# Fitting a nanobody to a DUF6266 protein

A lone tryptophan sits on a strand at this binding site, in a surface that mixes glutamates and lysines with hydrophobic residues. The target is a DUF6266 family protein from Marinifilaceae, possibly just one domain of it, and the binder is a nanobody. All structures and outcomes here are model predictions, not laboratory measurements.

Target sequence: MTKLSKSLLRDMMDEVIISHRNGKPYLKRRPKKVNNPKTEQQTSQRGKFKAASTFVSRNLNELIRPYWNPEAKRQGMTGQNLFCKTNTQAFDADGNADFDKLKLVVGNLDGLADFQIEKKDDNTFCFSWKNKAKGNKAKEACLLKIFGLDELLHAEEIPCIATRKEESFTTKIEIESYTCLYLFFWCEDLALASEANRLNFENVVS

Starting nanobody: QVQLVESGGGLVQAGGSLRLSCAASGSIAGASMLGWYRQAPGKQRELVAAIYSNGRIIYADSVKGRFTLSRDNAKNTVYLQMNSLKPEDTAVYYCNVRIGGDYWGQGTQVTVSS

In silico complex, binder last:
């Protein structure tokens, strides 16, 4: 073993070990430790952000442009950036969403108070709520918005022309297409949403 | 603000066909949903057909297999081909475009005689 070889490797890599192959000695780098928790955390966070960004691209016209862009503009950012800021931690690195954390929309309008759902017959659903508050957060002309989220996390709007004033809306929904529904109010004049009520079909369908 | 103008309505005998057109005054390329609703006398307005931004189309059960929705973004136009018309299809047909807000046309009358 030469002093030069040891010194050079220590200056560059800190350690060298002697190994053998076919009976000949060779210098090689000492194996480095694996399992760097900081690197694993950084990789996991990038995976979550990628999952959130994929959701944005998938739902650009359905959710981001109509509901996130106006709120983001008030905060001086893009709808994509506001969605990711709000929701990255709702995704895991594999692209699965934690629906208890996922905010489909953001807003401070009053939502559906005393929300009820009744399944009537084959795929016909009646949604009802109560108009308890008055003022700008509870304007009767606010539109009811209903979105179904499928298993690929693509949001589809369920056609609805109801307003807060009507306190009910009945429609057919092909529930097999969706894993859950989201309902919220949208005030067109103010470009403001309520928080969404999430409905899992496990509680209302057989 | 987008203005929508429907055309192509009229009187037709049962079993006949009509093609509705909806011309938009501005771009509809960014719309989240486009389609047609109808309102018969004494009834609430109901969905007929809608197309999402990803190209998926939905139809009311009463019109599936008879009506075909299409769009032409270059012409800012939405079409509804209505075949095998029935008296129950008699209504005012409204074009609807959802692009940041809800925009509606003034409607075109379709009357199907028996």
């Amino acid at each position: 073993m030469t002093k030069l070889s040891k010194s050079l490797l220590r200056d560059m890599m800190d350690e060298v070990i002697i190994s053998h192959r076919n009976g000949k000695p060779y210098l090689k780098r000492r194996p480095k430790k694996v399992n760097n928790p900081k690197t694993e955390q950084q990789t996991s966070q990038r995976g979550k952000f990628k999952a959130a960004s994929t959701f944005v691209s998938r739902n650009l016209n359905e959710l981001i442009r109509p509901y996130w862009n106006p709120e983001a503009k008030r905060q001086g950012m893009t709808g994509q950036n506001l969605f990711c800021k709000t929701n990255t931690q709702a995704f895991d690195a594999d692209g699965n969403a934690d629906f208890d954390k996922l905010k489909l929309v953001v807003g401070n309008l009053d939502g559906l108070a005393d929300f009820q759902i009744e399944k009537k017959d084959d795929n016909t659903f009646c949604f009802s709520w109560k108009n308890k508050a008055k003022g700008n957060k509870a304007k009767e002309a606010c539109l009811l918005k209903i979105f179904g989220l499928d298993e690929l996390l693509h949001a589809e709007e369920i056609p609805c022309i109801a307003t807060r004033k009507e306190e009910s809306f009945t429609t057919k929904i092909e529930i097999e297409s969706y894993t859950c529904l989201y309902l919220f109010f949208w005030c067109e004049d103010l470009a403001l949403a309520s928080e969404a009520n999430r409905l899992n079909f496990e509680n209302v369908v057989s | 603000q987008v203005q929508l103008v429907e055309s192509g309505g009229g009187l037709v005998q049962a079993g006949g066909s009509l093609r509705l057109s909806c011309a938009a005054s501005g771009s509809i390329a960014g719309a989240s949903m486009l389609g047609w609703y109808r309102q018969a006398p004494g009834k609430q307005r109901e969905l007929v057909a809608a197309i999402y931004s990803n190209g998926r189309i939905i139809y009311a059960d009463s019109v599936k297999g008879r009506f075909t929705l299409s769009r032409d973004n270059a012409k800012n136009t939405v079409y509804l081909q209505m075949n095998s018309l029935k008296p129950e299809d008699t209504a005012v047909y409204y074009c609807n475009v959802r692009i940041g807000g809800d925009y509606w046309g003034q409607g075109t009358q379709v009357t199907v005689s028996s």

Numbering runs sequentially along each chain, without an antibody scheme. Each step makes replacements in the nanobody and is compared with the working design, the best so far.

## 1. What do leucine 34 to alanine, asparagine 54 to serine and glycine 101 to aspartate do?

Result: The modelled interface improves greatly, and this becomes the working design.

In CDR3, Gly101 only grazes target Glu188. Asp101 packs against it, despite their like charges, and hydrogen-bonds to target Trp186, whose indole NH suits a carboxylate. Position 34 (CDR1) has no steady contact before or after, and position 54 (CDR2) stays marginal.

Binder Ser32 also gains a hydrogen bond to target Glu157 while leaving Asn61, and the binder's Gly100 backbone bonds to target Lys145. Asp101 is a plausible contributor, but the three replacements cannot be separated.

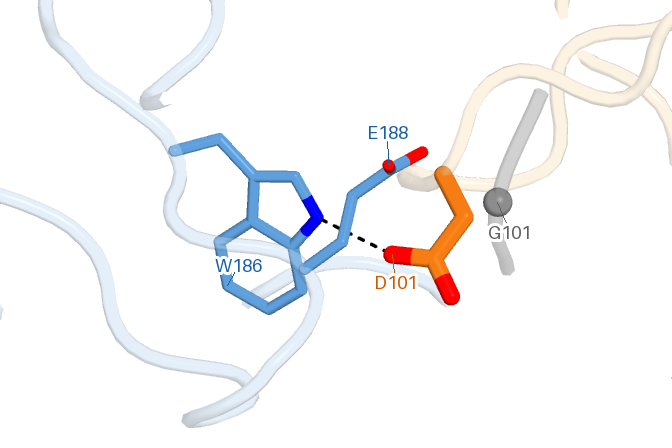
Glycine 101 to aspartate, with the old residue gray, the new one orange, and target Trp186 and Glu188 blue. These views use one predicted model apiece and draw its polar contacts as dashes; the text goes by what most predictions agree on, which may be fewer bonds.

## 2. How do glycine 30 to glutamate, serine 32 to threonine and tyrosine 52 to histidine fare?

Result: The predicted effect is strongly negative, and the working design stays.

No reliable pose emerges. In the working design, Tyr52 (CDR2) lies against target Glu156 and hydrogen-bonds to the Glu157 backbone, which the shorter histidine may not reach. In CDR1, threonine could disturb Ser32's hydrogen bond, while Glu30 adds charge near an acidic surface.

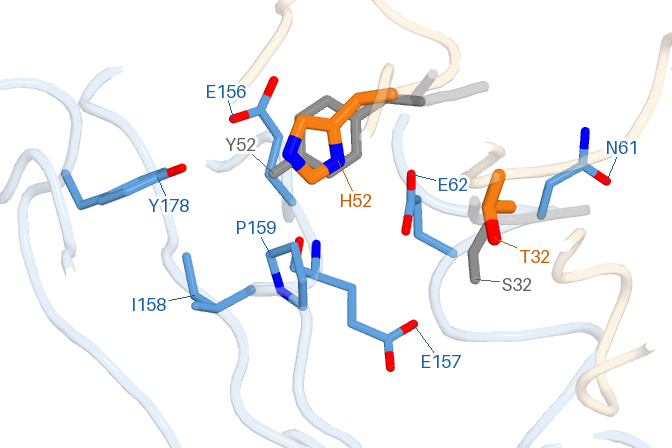
Tyrosine 52 to histidine and serine 32 to threonine, with target Glu62, Glu156 and Glu157.

## 3. What about alanine 29 to isoleucine and arginine 56 to lysine?

Result: The modelled interface deteriorates sharply, so both are dropped.

The variant cannot be placed with confidence. Arg56 (CDR2) normally forms a salt bridge with target Glu156 and a hydrogen bond to Tyr178. Lysine keeps the charge but lacks arginine's broad, flat bonding group. Alternatively, isoleucine may crowd CDR1, where Ala29 just brushes target Asn61.

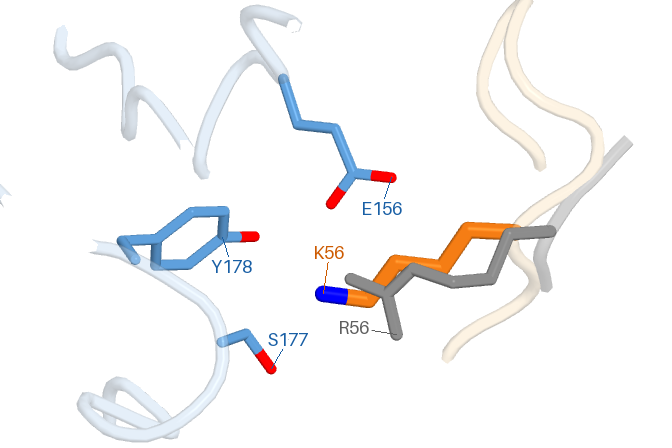
Arginine 56 to lysine, laid onto the earlier pose, with target Glu156 and Tyr178.

## 4. What follows from glycine 30 to serine and aspartate 102 to glutamate?

Result: The predicted effect is positive, and both join the working design.

Like the aspartate, Glu102 (CDR3) packs on target Leu143, pairs with Lys145 and makes a backbone hydrogen bond to Glu188. Its charge remains near Glu157 but is no longer close to Glu188, so the extra length may ease repulsion. Ser30 only skims target Asn61 and Arg65, though its share is unknown. Binder Ser53 gains packing on target Asn61, while Arg56 loses its bond to Tyr178.

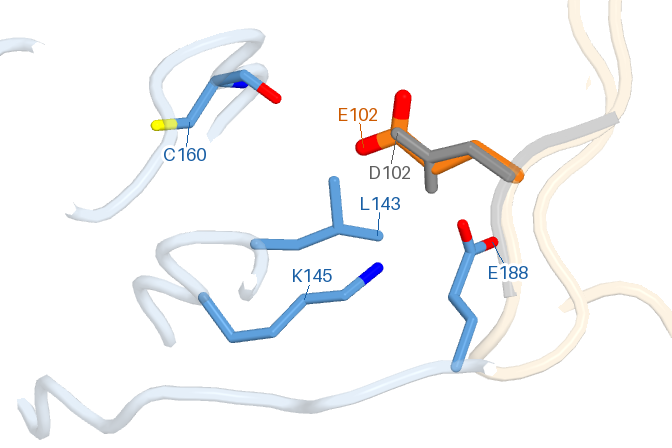
Aspartate 102 to glutamate, with target Leu143, Lys145 and Glu188.

## 5. What happens with tyrosine 52 to glycine and aspartate 101 to glycine?

Result: A large negative effect is predicted, and neither is kept.

The model finds no convincing arrangement. Glycine removes both the ring lying on target Glu156 and Glu157 and the carboxylate bonded to Trp186. The starting design has a pose with Gly101, which casts suspicion on losing Tyr52 without isolating it.

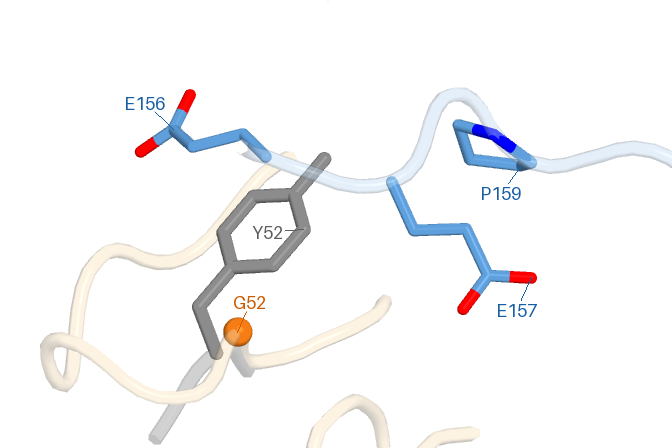
Tyrosine 52 to glycine, laid onto the earlier pose, with target Glu156, Glu157 and Pro159.

## 6. How do serine 54 to histidine, glycine 100 to phenylalanine and aspartate 101 to leucine compare?

Result: The modelled interface deteriorates markedly, and the working design stands.

His54 gains a hydrogen bond to target Glu156, and Phe100 packs on Arg65. However, position 100 loses its backbone bond to Lys145, and Leu101 touches Glu188 but cannot hydrogen-bond to Trp186. Binder Ser32 and Arg98 also lose their hydrogen bonds to target Glu157 and Cys160, respectively. The new contacts apparently do not compensate.

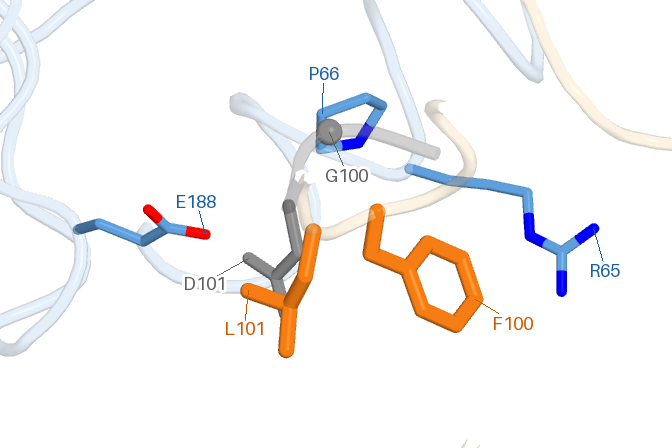
Glycine 100 to phenylalanine and aspartate 101 to leucine, with the old binder laid onto the new pose beside target Arg65 and Glu188.

## 7. And glycine 100 to phenylalanine with aspartate 101 to glutamine?

Result: The predicted effect is heavily negative, and the pair is discarded.

Phe100 rests on target Arg65 and Pro66, again without the Lys145 bond. Glutamine is polar, yet it misses Trp186 and hardly meets Glu188. Binder Ser32 and Met33 lose hold of target Glu157. Either the bulky ring or the missing aspartate could explain both this step and step 6.

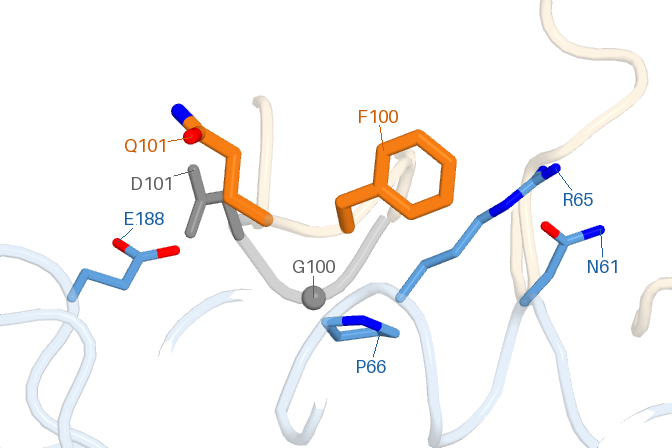
Glycine 100 to phenylalanine and aspartate 101 to glutamine, with the old binder laid onto the new pose beside target Arg65, Pro66 and Glu188.

## 8. What comes of serine 30 to arginine, isoleucine 58 to valine and arginine 98 to leucine?

Result: The modelled interface deteriorates severely, and nothing carries forward.

The pose becomes uncertain. Leucine cannot reproduce the salt bridge from Arg98 (CDR3) to target Glu157, or its hydrogen bond to the Cys160 backbone. Valine also trims the CDR2 side chain covering target Pro159, and Arg30 may put positive charge near target Arg65.

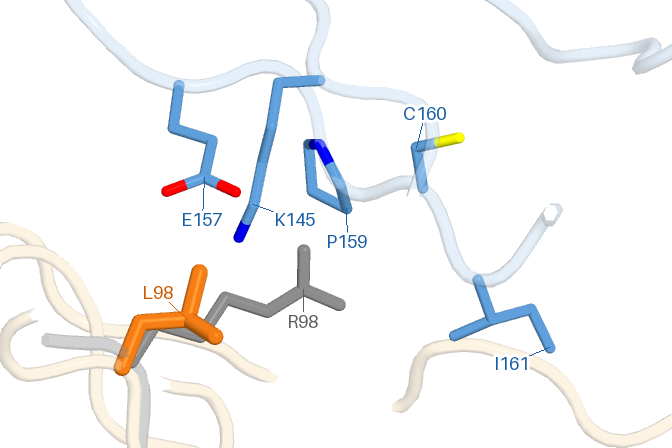
Arginine 98 to leucine, laid onto the earlier pose, with target Lys145, Glu157 and Cys160.

## 9. Where do alanine 29 to methionine, arginine 56 to leucine and glycine 100 to leucine lead?

Result: The prediction is strongly negative, so the working design is retained.

The nanobody adopts a different pose. Leu56 packs on target Arg58 instead of pairing with Glu156, while Met29 and Leu100 find no steady partner. Losing the Glu156 and Lys145 links may release the original orientation.

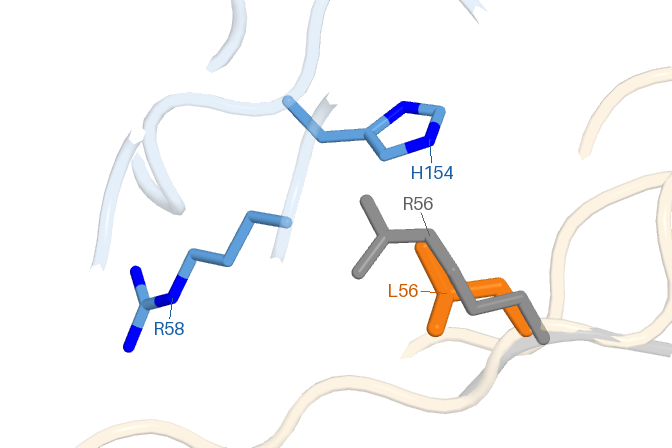
Arginine 56 to leucine, with the old binder laid onto the new pose beside target Arg58 and His154.

## 10. What do serine 30 to tyrosine and glutamate 102 to phenylalanine change?

Result: The modelled interface deteriorates substantially, and both are set aside.

No trustworthy complex is predicted. Phenylalanine might suit target Leu143, but it cannot replace Glu102's salt bridge with Lys145. Tyr30 also adds bulk at the interface's edge.

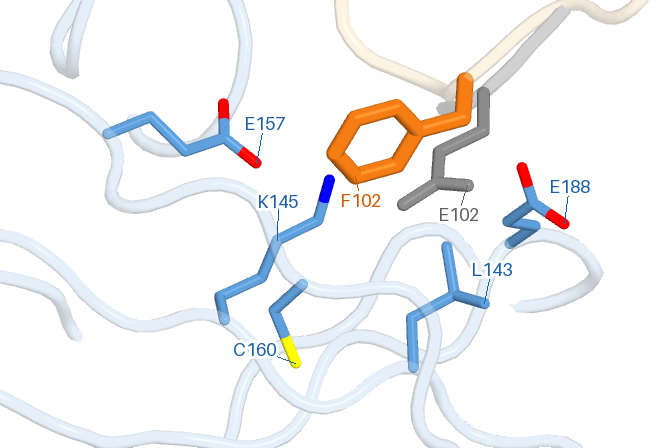
Glutamate 102 to phenylalanine, laid onto the earlier pose, with target Leu143, Lys145 and Glu188.

## 11. How about arginine 56 to valine, arginine 98 to threonine and glycine 100 to arginine?

Result: The predicted effect is sharply negative, and all three are rejected.

The binder has no dependable placement. The arginines that pair with target Glu156 and Glu157 are both gone, and the new one may put a like charge beside target Lys145.

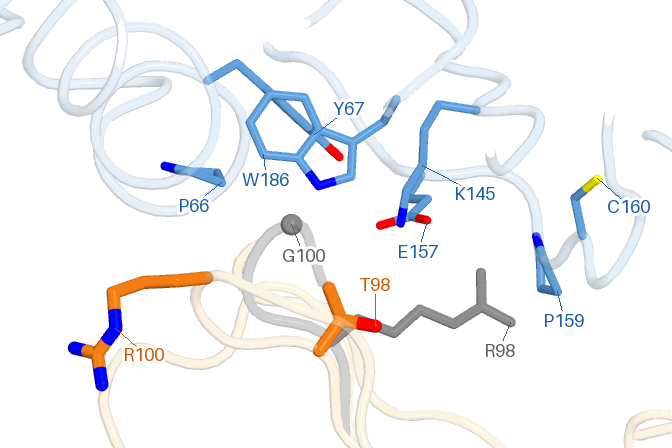
Glycine 100 to arginine and arginine 98 to threonine, laid onto the earlier pose, with target Lys145, Glu157 and Trp186.

## 12. What is the effect of serine 30 to alanine and serine 53 to proline?

Result: The modelled interface deteriorates greatly, and neither is adopted.

Ser53 (CDR2) packs on target Asn61 and hydrogen-bonds to Glu62. Proline has no hydroxyl and constrains the backbone, which may explain why the binder docks differently. Pro53 now meets target Glu176, and Ala30 has no lasting contact.

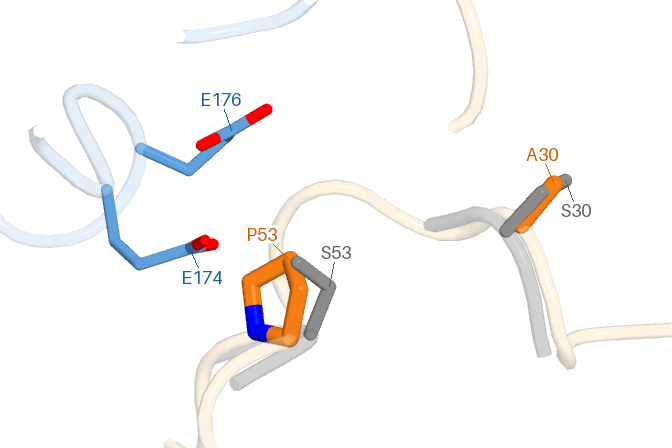
Serine 53 to proline and serine 30 to alanine, with the old binder laid onto the new pose beside target Glu174 and Glu176.

## 13. What happens with serine 30 to histidine and serine 53 to threonine?

Result: A large negative effect is predicted, leaving the working design in place.

Threonine keeps a hydroxyl but only grazes target Glu62, perhaps because its methyl group gets in the way. His30 just brushes Asn61. The pose shifts, and across the interface binder Glu102 loses its salt bridge with target Lys145.

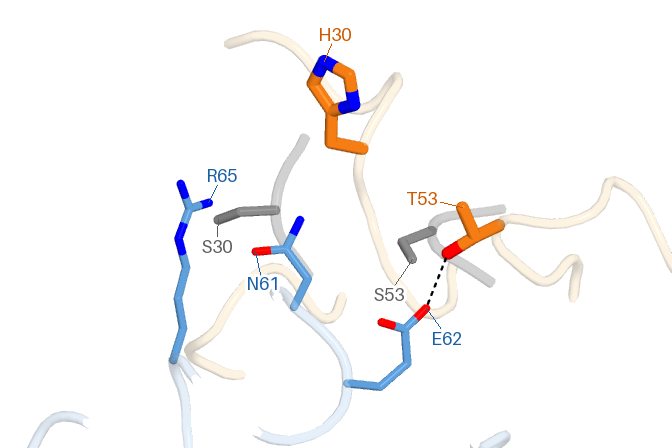
Serine 53 to threonine and serine 30 to histidine, with target Asn61, Glu62 and Arg65.

## 14. How do glycine 100 to tryptophan and glutamate 102 to arginine fare?

Result: The modelled interface deteriorates badly, and the pair is dropped.

The prediction settles on no clear pose. Arg102 reverses the charge facing target Lys145, and Trp100 may crowd the spot where glycine's backbone bonds to that same lysine.

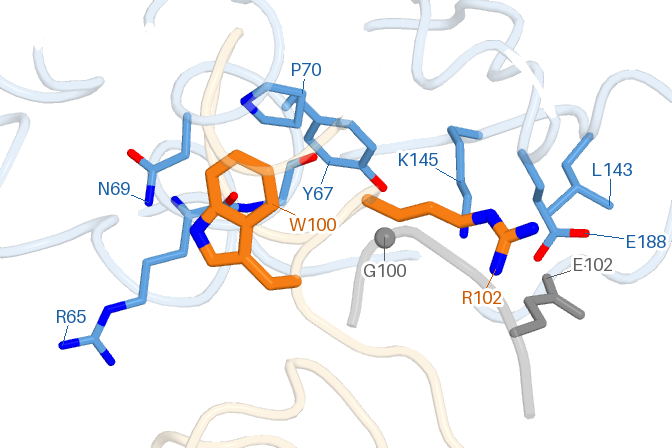
Glutamate 102 to arginine and glycine 100 to tryptophan, laid onto the earlier pose, with target Pro66, Lys145 and Glu188.

## 15. What do tyrosine 52 to arginine and arginine 56 to histidine do?

Result: The predicted effect is strongly negative, and the working design is unchanged.

Docking is again uncertain. Arginine looks suited to target Glu156 and Glu157, but may not reproduce Tyr52's ring packing and backbone bond. Histidine, shorter and mostly neutral, is unlikely to preserve Arg56's salt bridge.

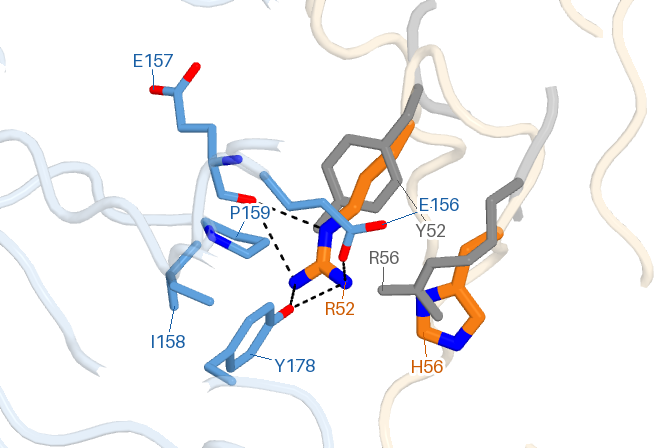
Tyrosine 52 to arginine and arginine 56 to histidine, laid onto the earlier pose, with target Glu156, Glu157 and Tyr178.

## What this target wants

The best design comes from step 4 and carries Ser30, Ala34, Ser54, Asp101 and Glu102. Its modelled interface is confident and greatly improved over the start.

Final nanobody: QVQLVESGGGLVQAGGSLRLSCAASGSIASASMAGWYRQAPGKQRELVAAIYSSGRIIYADSVKGRFTLSRDNAKNTVYLQMNSLKPEDTAVYYCNVRIGDEYWGQGTQVTVSS

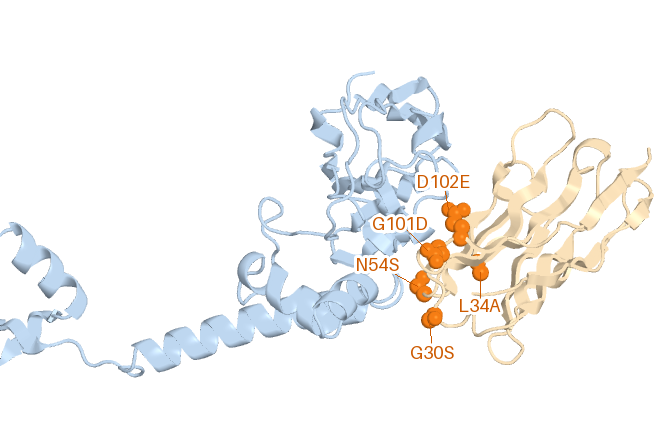
The final complex, with the target pale blue, the binder pale orange and the changed side chains as orange spheres.

Every step combines replacements, so preferences at single positions are inferences. The predictions favor arginines at binder positions 56 and 98 for target Glu156 and Glu157, with Tyr52 lying across both glutamates. Small hydroxyl side chains, Ser32 and Ser53, suit target Glu157 and Glu62. In CDR3, they favor Gly100 and Glu102 for target Lys145, and Asp101 for Trp186.

Several binder contacts are never varied: Met33 and framework Leu47 join Ile58 on target Pro159, framework Tyr37 and Trp104 cover Ile161, and Asp61 pairs with Lys172.

The predictions argue against bulk at binder positions 29, 30 and 100, against removing or reversing the paired charges, and against trading hydrogen bonds for hydrophobic packing. Even lysine at 56 and threonine at 53 appear only in much poorer designs, suggesting that this surface needs the right reach and shape as well as the right chemistry.